Interviewer: The target is phosphinothricin N-acetyltransferase from the Terrabacteria group.

Target sequence: MLGYVHAEVYESLYSKAGFNILALAVLPQAQGQGIGKCLLQGLEDEAKRRGYKFIRLNSADHRLGAHAFYEKVGYTCDKVQKRFIRIF

Starting minibinder: MKYEVDKEFLRELRRIARRSKRPSYLIVVADEDDEEVNRVLRRIEERSGGRLVIILLSAEDLQ

Designer: Every structure and binding outcome here comes from computation, and nothing is measured.

Interviewer: What happens with p.Phe9Met and p.Arg47Glu in the binder? Phe9, in helix 1, touches target Met1, Leu2, Gly3, Tyr4 and Leu27, while Arg47, in helix 2, has no lasting partner.

Designer: Predicted affinity increases, and this mutant becomes the template. Met9 keeps those neighbours, Glu47 stays off the interface, and binder Ser24 adds contact with target His6. Flexible methionine may fit better, but the substitutions' effects can't be separated.

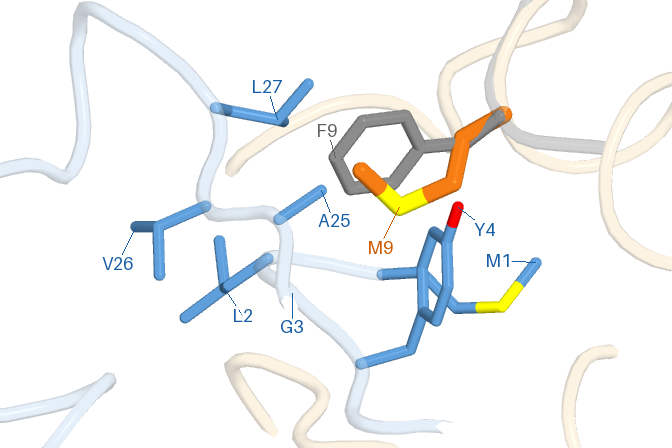
The p.Phe9Met site near target Met1, Tyr4 and Leu27, with the old side chain gray, the new orange and target residues blue. Throughout, dashed lines are the polar contacts of just the one model drawn; the text counts only contacts that most of the models share.

Interviewer: And p.Ile27Ser with p.Leu62Ala? Ile27, in strand 1, pairs its backbone with target Val5 and nestles against Val5, Leu39, Gly42 and Leu43. Loop residue Leu62 touches target Cys38.

Designer: The calculation strongly disfavors them and yields no reliable complex. Small, polar serine probably leaves that hydrophobic patch unfilled.

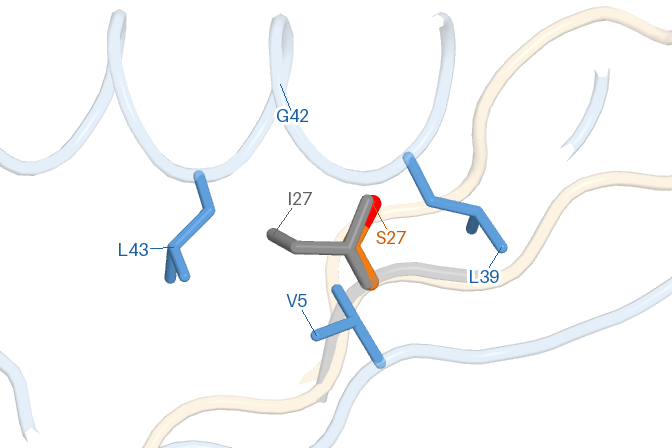
The p.Ile27Ser site with target Val5, Leu39, Gly42 and Leu43.

Interviewer: What about p.Val5Met and p.Asp31Val? Val5, in helix 1, makes no consistent contact, and loop residue Asp31 grazes target Leu2.

Designer: The modelled interaction gets weaker. Met5 reaches target Met1 and Val31 meets Leu2, but binder Leu10, Ile16 and Ser24 lose contacts, perhaps outweighing those gains.

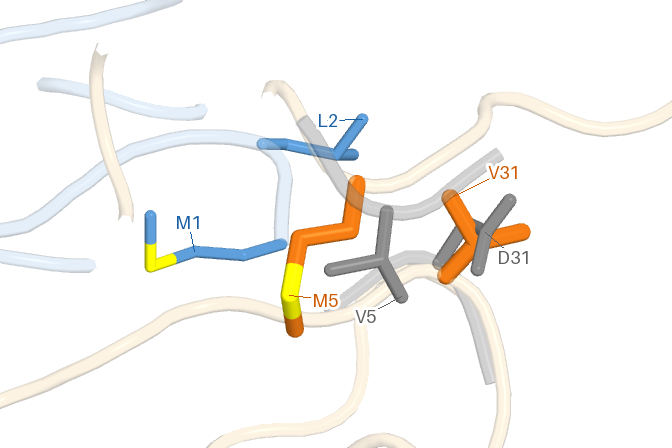
The p.Val5Met and p.Asp31Val sites with target Met1 and Leu2.

Interviewer: Take p.Leu10Met and p.Leu52Asn. Leu10, in helix 1, rests on target Met1, and Leu52, in strand 2, brushes target His6.

Designer: The predicted effect is strongly negative, leaving the binder's placement uncertain. Asparagine might disturb the binder's own core, though the contacts don't settle it.

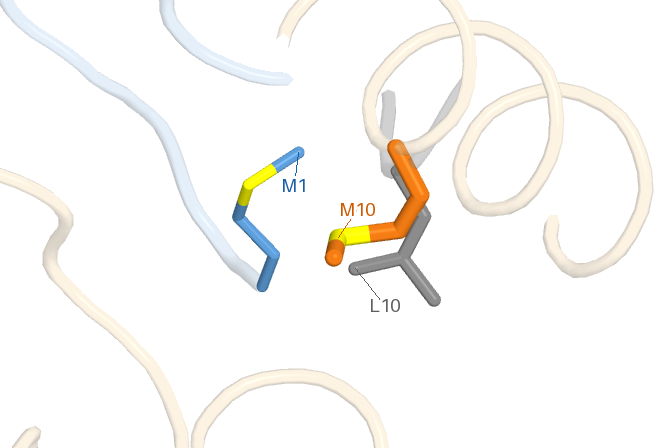
The p.Leu10Met site with target Met1.

Interviewer: How do p.Ala30Val and p.Asp31Glu fare? Ala30, ending strand 1, skims target Met1 and Leu2, and Asp31 skims Leu2.

Designer: Predicted affinity hardly moves, so the template stays. Val30 engages target Met1 and Glu31 engages Leu2. Binder Val5 gains a contact while Tyr3 and Asp6 lose theirs, possibly an even trade.

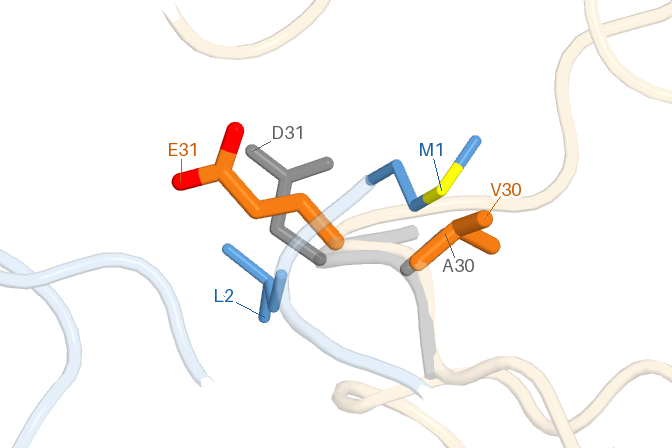
The p.Ala30Val and p.Asp31Glu sites with target Met1 and Leu2.

Interviewer: And p.Met9Leu with p.Val28Pro? Met9 spans target Met1 through Tyr4 plus Leu27, and Val28, in strand 1, touches target Met1.

Designer: These are heavily disfavored by the calculation, with no dependable docking. Proline lacks a backbone amide hydrogen and probably distorts the strand that pairs with the target.

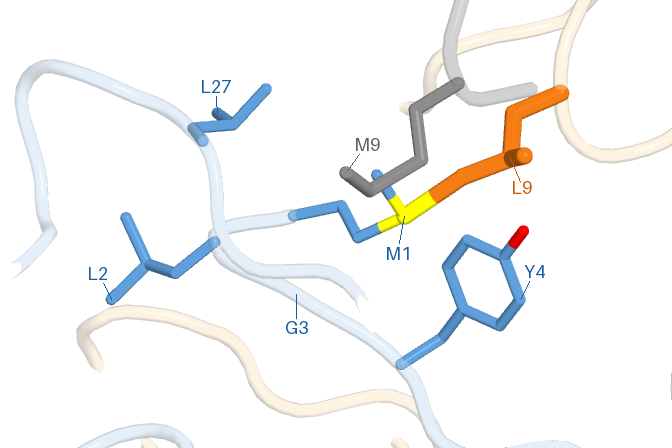
The p.Met9Leu site with target Met1 through Tyr4 and Leu27.

Interviewer: What of p.Leu26Asp and p.Leu57Met? Leu26, in strand 1, lies against target Tyr4 and His6. Leu57, in strand 2, grazes target Cys38 and Gly42.

Designer: Predicted affinity decreases sharply, and no convincing complex forms. Burying aspartate's charge against those rings is likely costly.

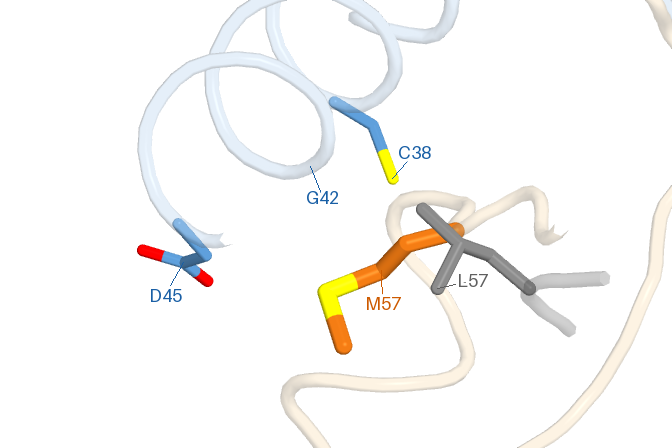
The p.Leu57Met site, overlaid on the template, with target Cys38, Gly42 and Asp45.

Interviewer: Suppose the substitutions are p.Leu10Ile, beside target Met1, and p.Leu26Tyr, beside target Tyr4 and His6.

Designer: The modelled interaction gets much weaker, and the binder finds no settled position. Tyrosine may be too bulky, or beta-branched isoleucine may unsettle the helix.

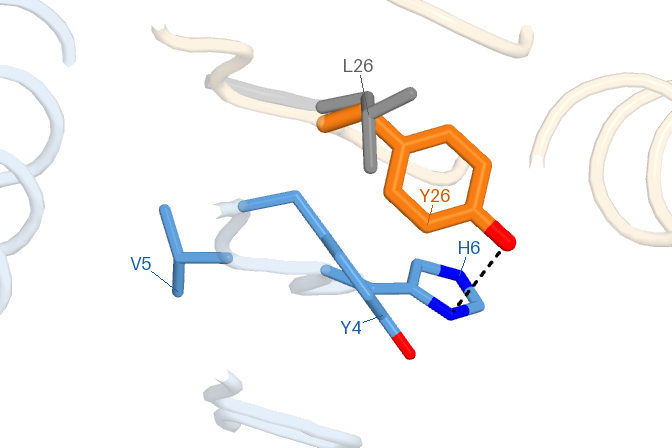
The p.Leu26Tyr site with target Tyr4, Val5 and His6.

Interviewer: What if p.Leu26Tyr comes with p.Ile27Met? These neighbours face target Tyr4 and His6, and the patch around target Leu43, respectively.

Designer: The predicted effect is again strongly negative, without a trustworthy structure. Tyrosine is the shared suspect, although methionine also gives up the branching that suits strands.

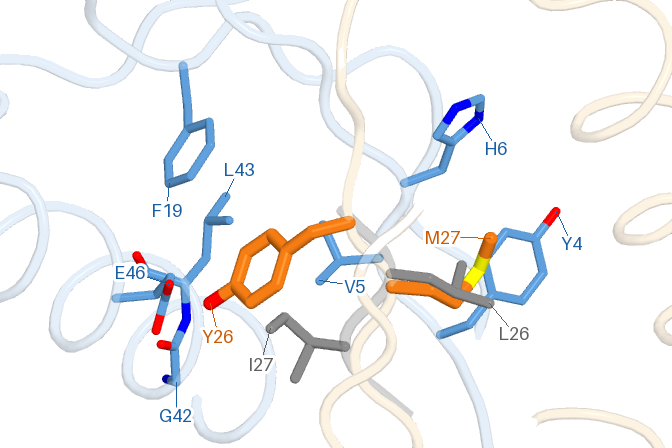
The p.Leu26Tyr and p.Ile27Met sites with target Tyr4, Val5, His6 and Leu43.

Interviewer: Consider p.Ala30Tyr and p.Leu62Ile. Ala30 lightly contacts target Met1 and Leu2, and Leu62 leans on target Cys38.

Designer: Predicted affinity decreases. Tyr30 only grazes target Met1, Ile62 retains Cys38, and binder Val29 loses Cys38. The added bulk may nudge the strand without adding useful packing.

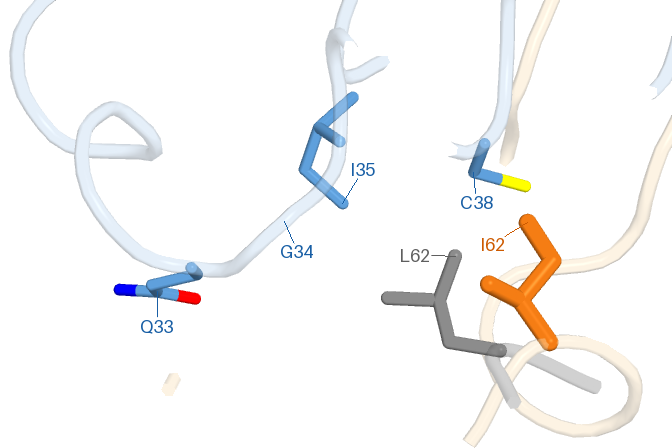
The p.Leu62Ile site with target Ile35 and Cys38.

Interviewer: And p.Ser24Gly with p.Val28Pro? Ser24, in strand 1, hydrogen-bonds to target His6 and touches Glu8, while Val28 meets target Met1.

Designer: The calculation strongly disfavors the pair and cannot place the binder reliably. Glycine removes the hydroxyl, and both replacements make poor strand residues.

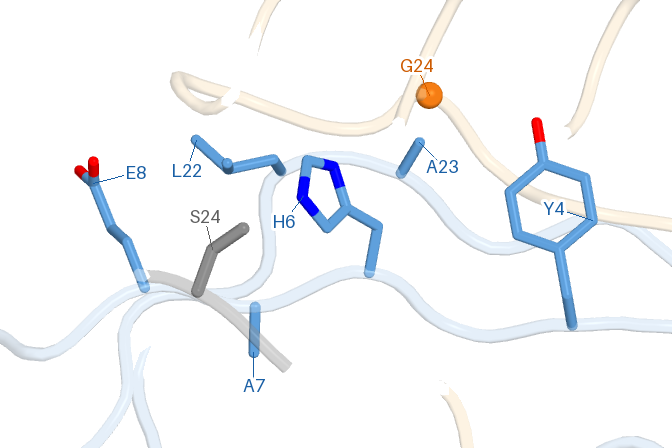
The p.Ser24Gly site, overlaid on the template, with target His6, Ala7 and Glu8.

Interviewer: What about p.Ser24Asn and p.Val28Ser, at those same contacts with target His6, Glu8 and Met1?

Designer: A large decrease in predicted affinity follows, with no credible complex. Asparagine may not reproduce serine's hydrogen-bond geometry, and Ser28 sacrifices hydrophobic surface.

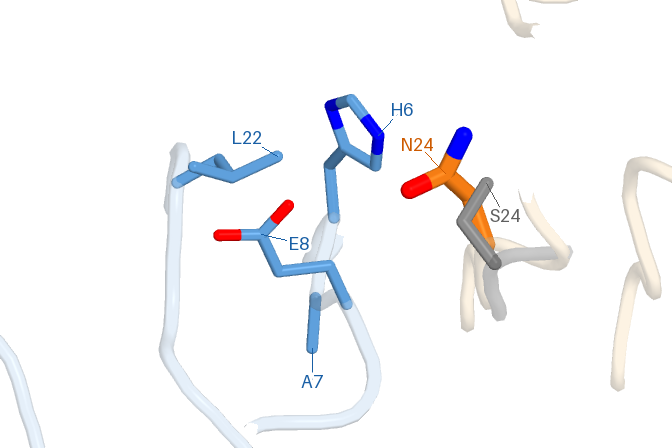
The p.Ser24Asn site with target His6, Ala7 and Glu8.

Interviewer: How about p.Asp6Ser and p.Leu62Ala? Asp6, in helix 1, touches target Leu27, and Leu62 touches target Cys38.

Designer: The modelled interaction is essentially unchanged, and the template stands. Both smaller residues keep their partners. Since Ala62 is tolerated here, p.Ile27Ser probably caused the earlier loss.

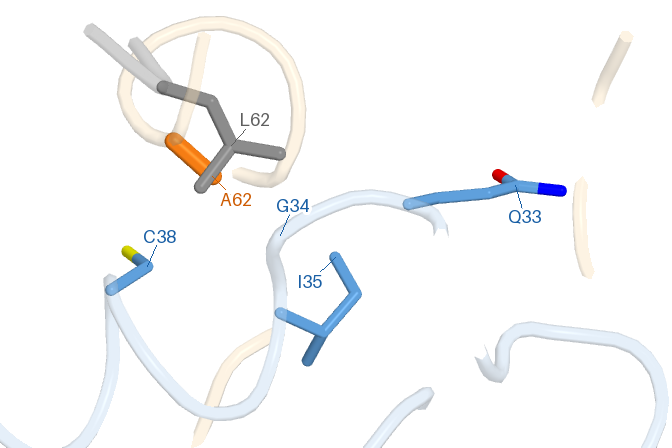
The p.Leu62Ala site with target Ile35 and Cys38.

Interviewer: And p.Val5Met with p.Leu26Tyr? Val5 has no regular partner, while Leu26 sits against target Tyr4 and His6.

Designer: The predicted effect is severely negative, and the docking is unresolved. A Met5 mutant docks earlier, whereas no Tyr26 mutant does, which points toward crowding by tyrosine.

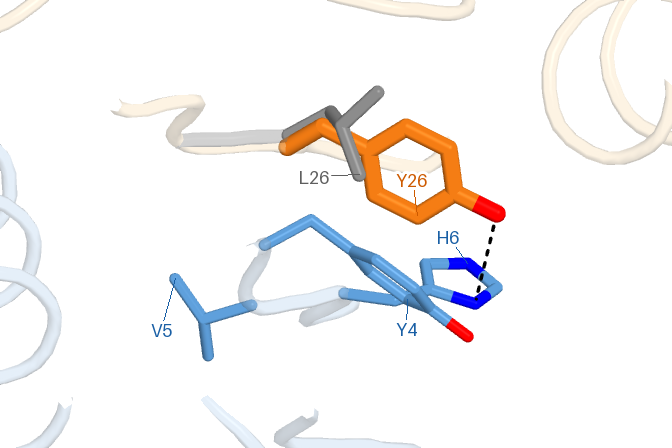
The p.Leu26Tyr site with target Tyr4, Val5 and His6.

Interviewer: What do p.Asp6Leu and p.Ile27Val do? Asp6 contacts target Leu27, and binder Ile27 covers target Val5, Leu39, Gly42 and Leu43.

Designer: Predicted affinity stays about level, so neither is kept. Val27 preserves the backbone pairing and its neighbours, suggesting that a branched hydrophobic residue suffices. Leu6 shifts to target Met1, and helix 1 gains and loses other contacts.

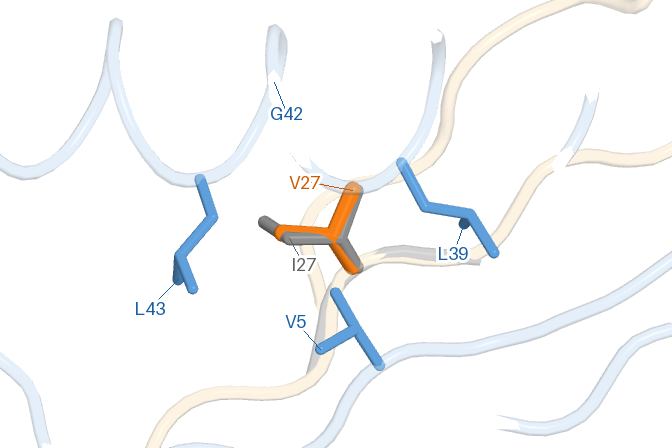
The p.Ile27Val site with target Val5, Leu39, Gly42 and Leu43.

Interviewer: Take p.Leu13Phe and p.Val29His. Leu13, in helix 1, touches target Met1 and Tyr4. Val29, in strand 1, pairs with the backbone of target Leu2 and Gly3 and contacts Leu2, Ile35, Cys38 and Leu39.

Designer: The calculation favors this mutant, making it the template. Phe13 lies against target Tyr4. His29 keeps the pairing but loses Cys38 and Leu39, and binder Asp6 gains a hydrogen bond to the backbone of target Met1. Aromatic packing might explain the gain, though neither substitution is isolated.

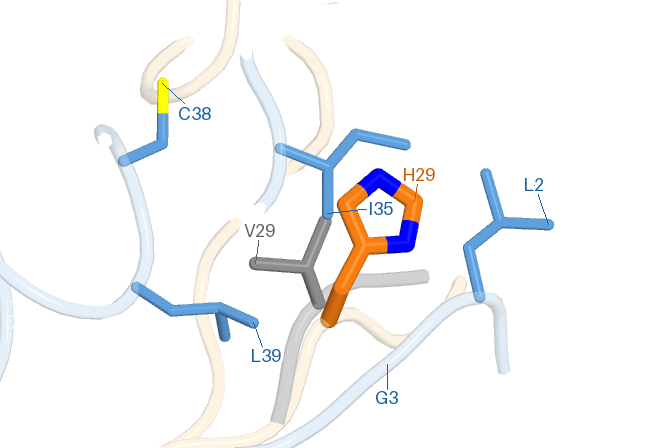
The p.Val29His site with target Leu2, Gly3, Ile35, Cys38 and Leu39.

Interviewer: And p.His29Val with p.Val53Lys? His29 pairs with the target strand and touches Leu2 and Ile35. Val53, in strand 2, has no persistent contact.

Designer: The modelled interaction gets stronger, and both are kept. Val29 recovers target Cys38 and Leu39. Lys53 forms a salt bridge with target Glu46, despite the like charge of nearby Arg50. Restored packing and charge pairing may both contribute.

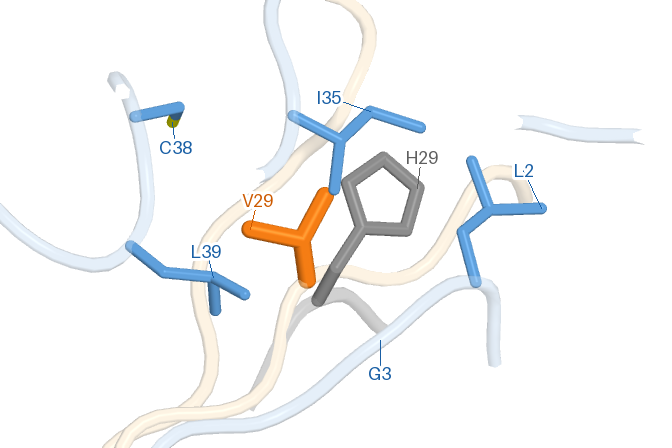
The p.His29Val site with target Leu2, Gly3, Ile35, Cys38 and Leu39.

Interviewer: Which design is best overall?

Designer: That mutant, carrying p.Phe9Met, p.Leu13Phe, p.Arg47Glu and p.Val53Lys. Its interface is confidently modelled, and its predicted binding far exceeds the starting design's.

Final sequence: MKYEVDKEMLREFRRIARRSKRPSYLIVVADEDDEEVNRVLRRIEEESGGRLKIILLSAEDLQ

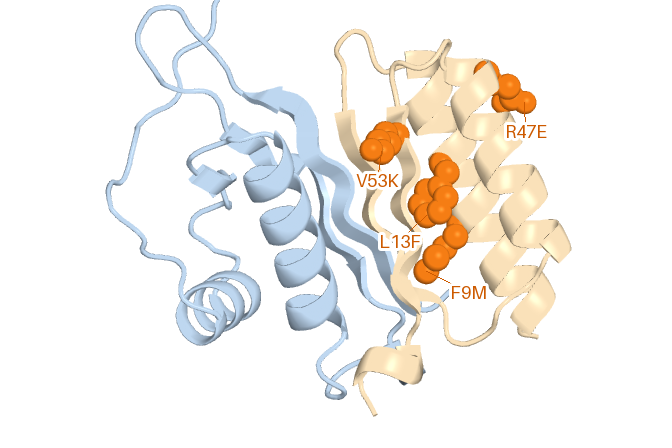
The final complex, with the target pale blue, the binder pale orange and side chains differing from the start as orange spheres.

Interviewer: What does this target want from a binder?

Designer: The predictions favor a strand pairing with the target's own, through binder positions 23, 25, 27 and 29. It carries serine at 24 for target His6, tyrosine at 25 for Phe19 and Arg50, and leucine at 26 for Tyr4 and His6. Branched hydrophobic residues suit 27 to 29, facing target Val5, Met1 and the helix from Ile35 to Leu43.

Binder Met9, Leu10 and Phe13 cover target Met1 and Tyr4, while binder Arg22 and Lys53 supply positive charges for target Glu8 and Glu46. Binder positions 6 and 62 appear more forgiving. Although substitutions always come in pairs here, the predictions argue against replacing binder Ser24, and against charge or bulk at 26, serine at 27, and proline or serine at 28.